Side-chain replacements in a minibinder against an FKBP-type isomerase

The binder covers the outer face of a sheet, along with neighbouring loops and the edge of a short helix, on an FKBP-type peptidyl-prolyl cis-trans isomerase from Pseudomonadota. It is a 71-residue minibinder built from two helices and a connecting loop. All complexes here are models, and all binding outcomes are predictions drawn from them, not measurements.

Target: MRAGDIVAGTGDKAEPGKMVTVHYAGWLWENNKPTRMFDSSYKRGQPFEFLLGQGKVIKGWDEGVAYMKVGGKRALLIPPYLAYGARGNGRIIPPNATLFFEIELVGVR

Starting binder: QNESSDEKLIQYVEEISEAFESVFAIFIAEKLLNGQGSSSDLVKDLSAIRDRFKAELEELEEYLREKLKQQ

Each variant is built on and compared with the baseline, the best design so far. Replaced residues always belong to the binder, and their contact partners to the target.

The first variant is S22V+I26L, on the first helix. S22 hydrogen-bonds to target W27, and I26 rests on P34. Under this pair, predicted affinity goes down. No reliable pose emerges; valine's inability to make the hydrogen bond may contribute.

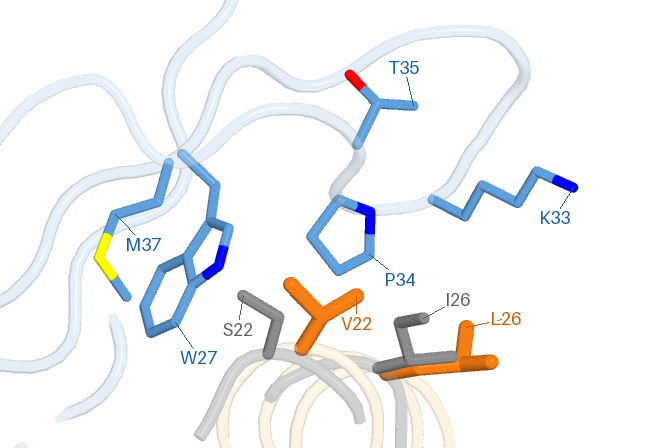
S22V+I26L near target W27 and P34, with old side chains gray, new ones orange and target residues blue. Each close-up shows one of several predicted models, with close polar atoms joined by dashes; the description keeps to bonds found in a majority of the models.

In I28T+S47V, the original I28 lies against target I6, while S47, on the second helix, hydrogen-bonds to K73. Should the binder carry both, its affinity is expected to fall. Its placement becomes uncertain, perhaps because a greasy contact turns polar and a polar one turns greasy.

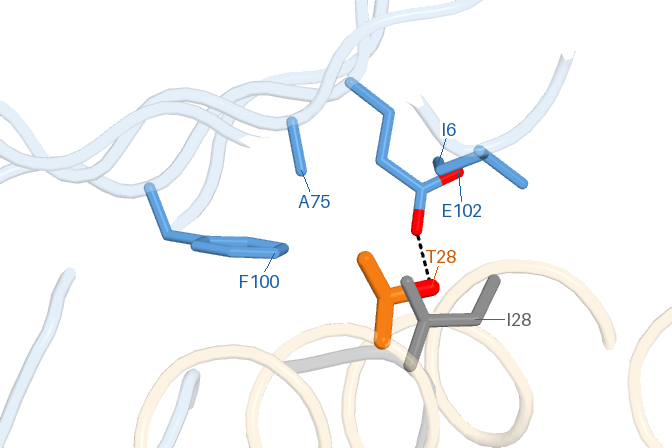
I28T near target I6, A75 and F100.

A25F+R50N replaces an alanine nestled against target W27 and P34 and an arginine salt-bridged to E102. The prediction is a probably worse binder, with no dependable pose. Phenylalanine may not fit, and asparagine lacks the charge for the bridge.

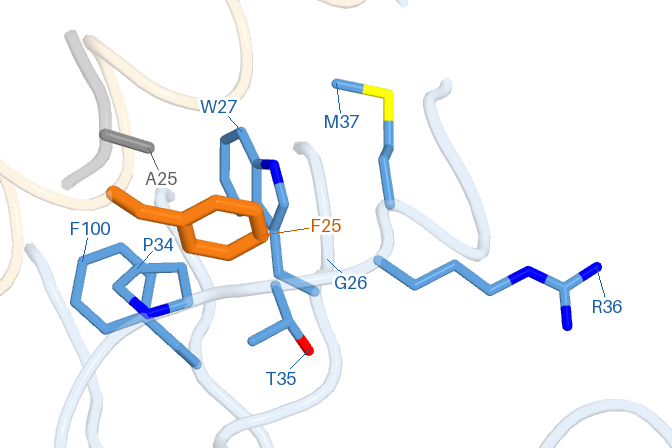
A25F laid onto the earlier design's pose, near target W27, P34 and F100.

Next is L32M+K44I. L32 sits against target G4 and I6, and K44 grazes I6 and V7. Under these replacements, computed affinity drops. The complex is too uncertain to show which is responsible.

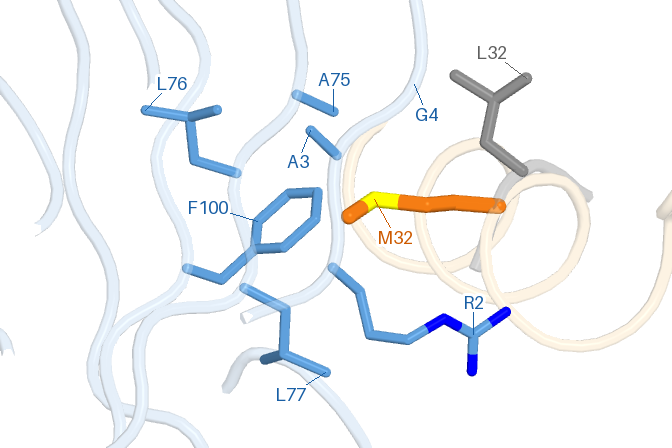
L32M near target R2, A3, G4 and F100.

D51E+K54R alters a salt bridge to target K73 and a glancing contact with Y42. With both, affinity is expected to hold steady. E51 keeps the bridge and R54 leans on Y42, but they approach like charges, target E104 and K73 respectively, which may cancel any gain.

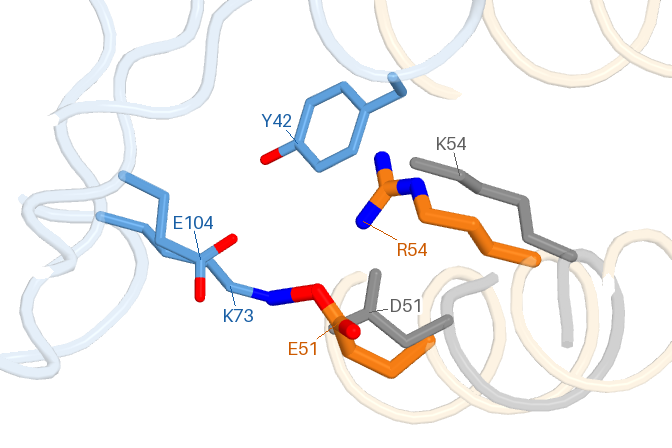
D51E+K54R with target Y42, K73 and E104.

A25R+I28Y changes the residues facing target W27 and P34, and I6, respectively. The models suggest a worse binder and give no trustworthy pose. Both side chains grow, so crowding is plausible.

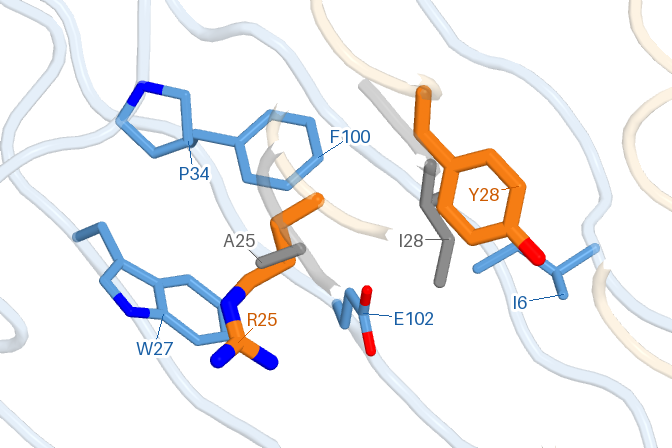
A25R+I28Y near target I6, W27 and P34.

In I26Y+A29P, the old I26 touches target P34, and A29 tucks among W29, P34 and F100. Under this pair, predicted affinity falls. No clear pose forms; proline lacks a backbone NH and may distort the helix.

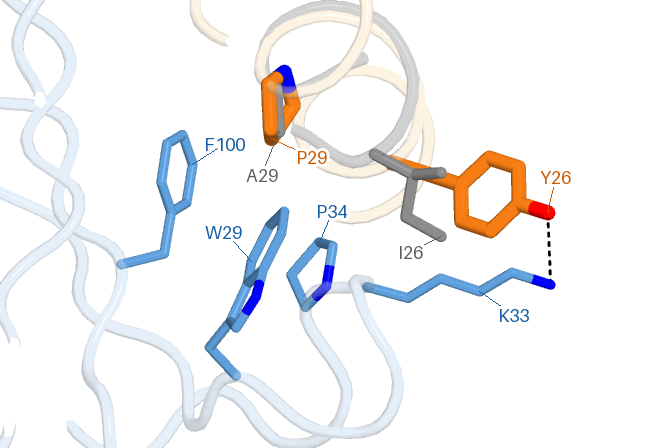
A29P+I26Y near target W29, P34 and F100.

E14N+K54R combines a glutamate lacking any steady contact with the lysine that brushes target Y42. Should the binder carry these, its affinity is predicted to rise. N14 just reaches K43, R54 rests on Y42, and binder A25 picks up F100. Arginine's flat end suits an aromatic ring, but K54R brought no net gain alongside D51E, so credit stays with the pair. This becomes the baseline.

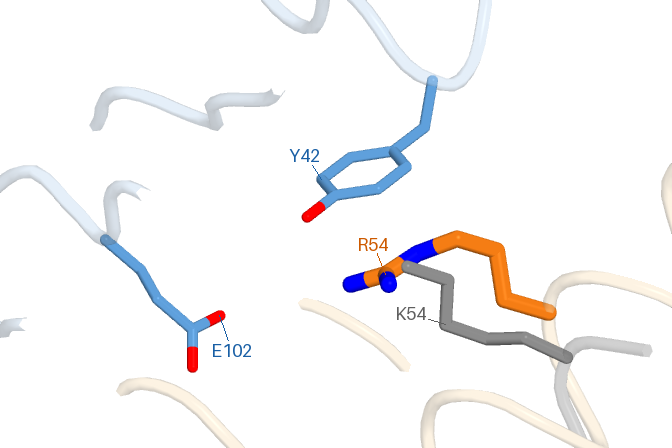
K54R near target Y42 and E102.

I26Y+R54W replaces a now faint contact with target P34 and the arginine on Y42. The forecast is a much worse binder, without a credible pose. Either large ring could be hard to accommodate, and both variants containing I26Y have lost ground.

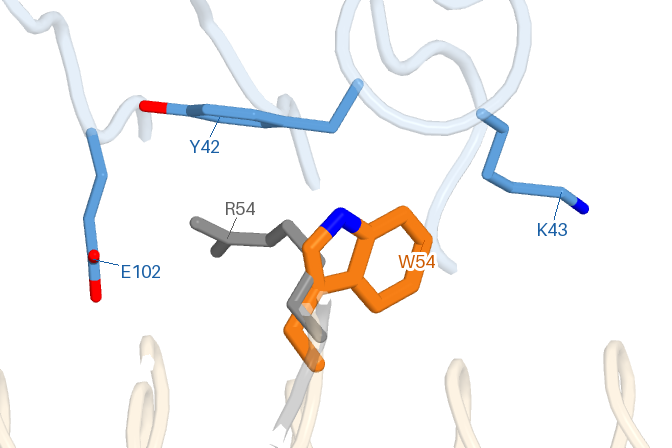
R54W near target Y42, K43 and E102.

In L32M+S38T, the leucine touches target I6, and the loop serine has no lasting partner. Under this pair, computed affinity goes up sharply. M32 lies against R2, A3 and F100 and takes over binder L33's backbone hydrogen bond to R2. T38 meets G4 and hydrogen-bonds to the D5 backbone, while binder S39 pairs with D5 backbone to backbone. The loop seems to fasten onto the target's first strand, and methionine's earlier setback may reflect K44I or the different context. Both replacements enter the baseline.

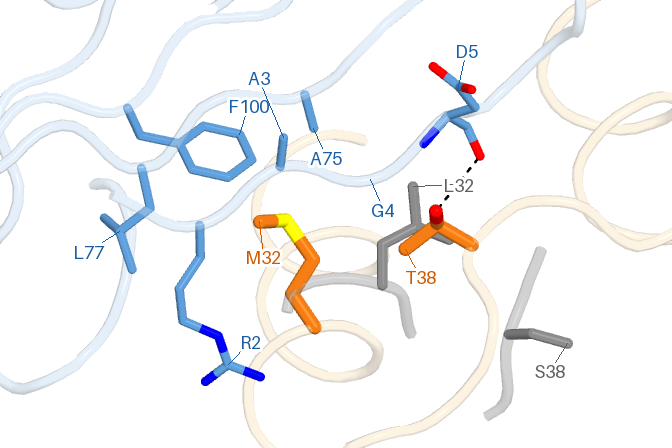
L32M+S38T with target R2, A3, G4, D5 and F100.

E21K+M32L reverses a charge beside target M37 and removes the methionine contacting R2, A3 and F100. With these, affinity is expected to fall steeply. The pose becomes unreliable, consistent with methionine mattering, though the lysine could also be responsible.

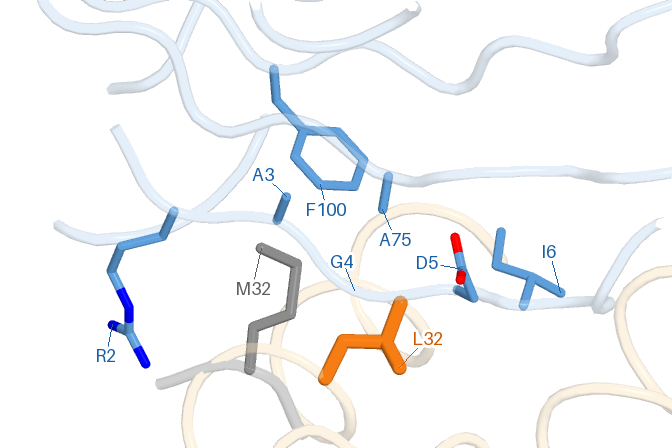
M32L near target R2, A3 and F100.

I26R+T38V changes the isoleucine on target P34 and the threonine that touches G4 and bonds to D5. Computationally, this is probably a neutral change. R26 lies along K33 and P34, and V38 against D5 and I6, so the threonine's hydrogen bond looks dispensable.

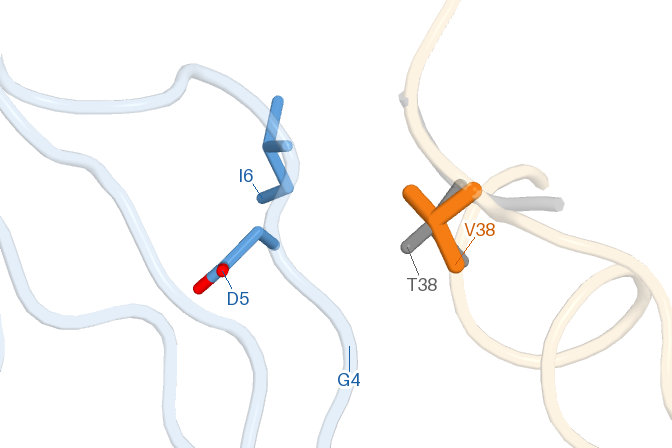
T38V beside target G4, D5 and I6.

S22T+G37P involves the serine bonded to target W27 and a loop glycine with no steady contact. Under these, predicted affinity rises. T22 keeps the bond, and P37 stays clear of the target. Binder M32 gains A75 and S39 bonds to the I6 backbone, although binder E18 loses its bridge to K43. Proline may stiffen the loop usefully, but neither replacement is isolated. Both join the baseline.

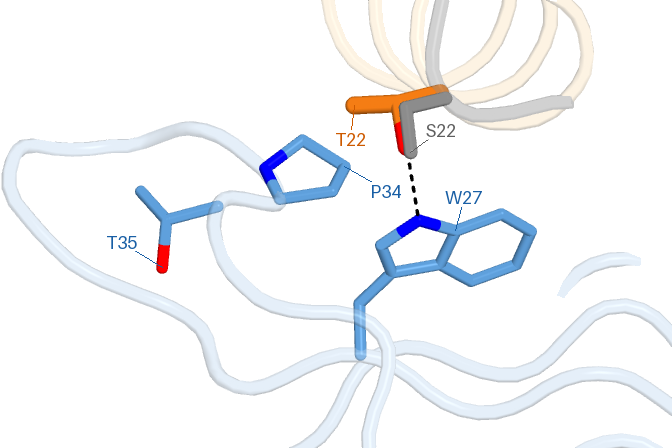
S22T near target W27, P34 and T35.

In S17I+I28V, the serine has no stable partner, and I28 touches target I6 and F100. Should the binder carry both, its computed affinity holds steady. I17 makes no lasting contact, and V28 keeps only I6, apparently enough for a small hydrophobic residue here.

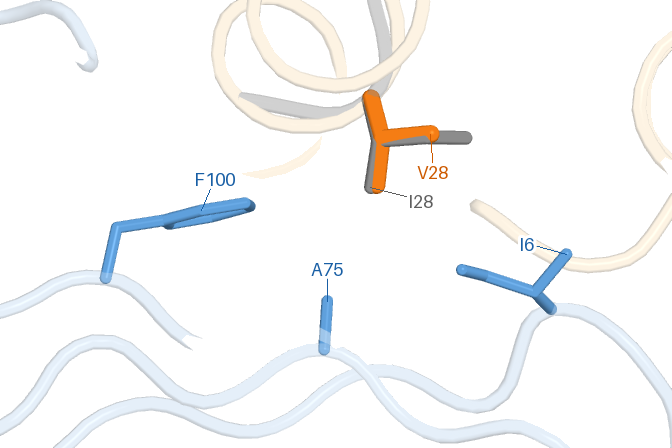
I28V near target I6, A75 and F100.

I26K+S39N replaces the contact with target P34 and the serine bonded to the D5 and I6 backbones. The prediction is little change. K26 still touches P34, presumably through its hydrocarbon stem. N39 rests on I6 and keeps the D5 bond, which needs only main-chain atoms.

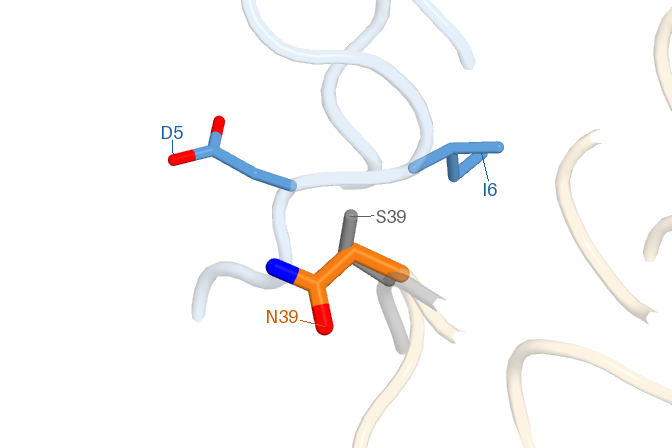
S39N beside target D5 and I6.

F27L+S47A changes a phenylalanine without steady target contact and the serine bonded to K73. Under this pair, modelled affinity plunges. A47 merely skims I6, L27 still has no partner, and binder F24, I28 and M32 each lose an interaction. The missing hydroxyl may matter, as with S47V, or F27 may support the binder's own fold.

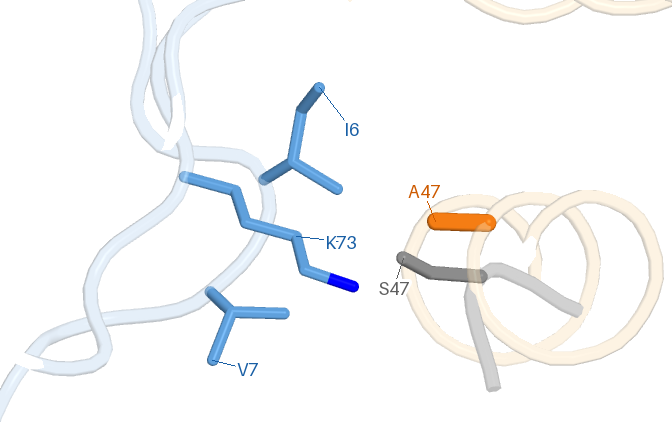
S47A near target I6, V7 and K73.

D6L+S39N pairs an aspartate away from the interface with the serine bonded to target D5 and I6. With both, affinity is expected to stay level. L6 remains out of contact, and N39 now only brushes those residues. Binder E18 regains its bridge to K43, possibly compensating.

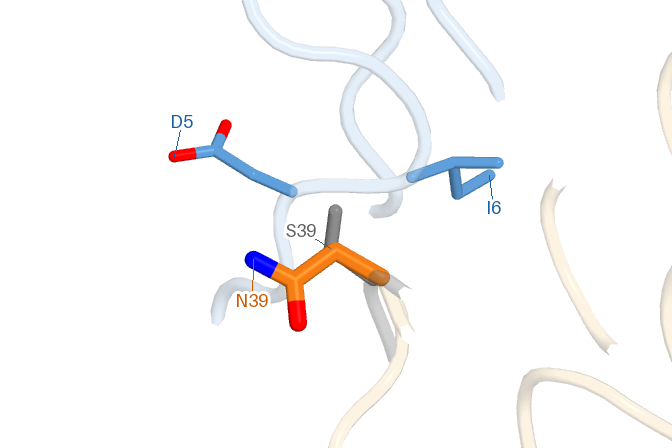
S39N near target D5 and I6.

In F24L+L42R, the phenylalanine lies against target I6 and E102, while L42 has no consistent partner. The models point to a worse binder. Neither new residue holds a contact, and binder S39 loses its bond to I6. Leucine may be too short, or arginine may disturb the second helix.

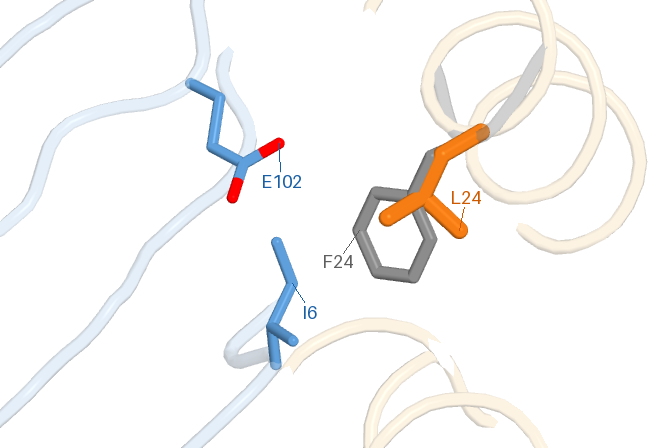
F24L near target I6 and E102.

A25Y+R54M replaces the alanine among target W27, P34 and F100 and the arginine on Y42. Under these, predicted affinity falls a long way, leaving no convincing pose. Every larger residue at binder position 25 has accompanied a loss, suggesting a tight space, although each came with another replacement.

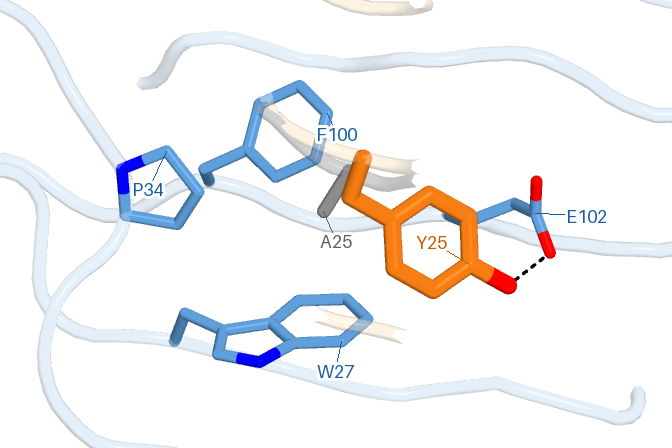
A25Y near target W27, P34 and F100.

The best design overall carries E14N+S22T+L32M+G37P+S38T+K54R. It is predicted to bind far better than the start, with a confidently modelled interface.

Final binder: QNESSDEKLIQYVNEISEAFETVFAIFIAEKMLNGQPTSSDLVKDLSAIRDRFRAELEELEEYLREKLKQQ

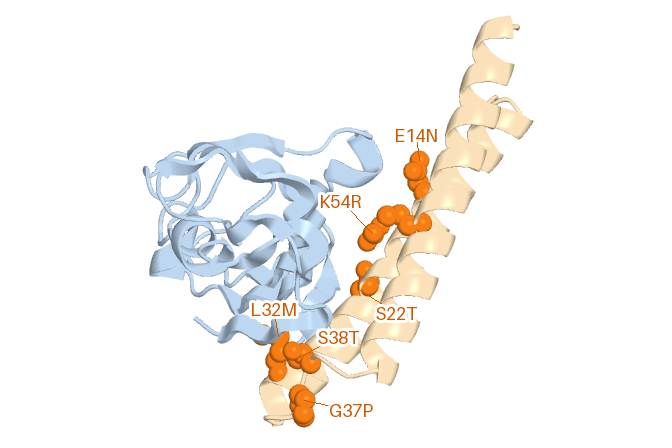
The final complex, with the target pale blue, the binder pale orange and side chains differing from the start as orange spheres.

The predictions favor a close, mostly hydrophobic fit along the binder's first helix: alanines at 25 and 29 against the target's W27, W29, P34 and F100 patch, phenylalanine at 24 and isoleucine or valine at 28 over target I6, and methionine at 32 reaching R2, A3, A75 and F100. Binder position 22 suits a small hydroxyl for target W27. The loop does well alongside target G4 to I6, with proline at 37 and threonine or valine at 38.

On the polar side, the models favor binder S47 and an acid at 51 for target K73, R50 for E102, R54 on Y42, and N14 near K43. Binder positions 6, 17 and 39 look tolerant, and 26 accepts lysine or arginine. Since replacements came in pairs, the cautions are inferences: avoid bulk at binder position 25, tyrosine at 26, tyrosine or threonine at 28, proline at 29, loss of the hydroxyls at 22 and 47, and shrinking F24 or F27.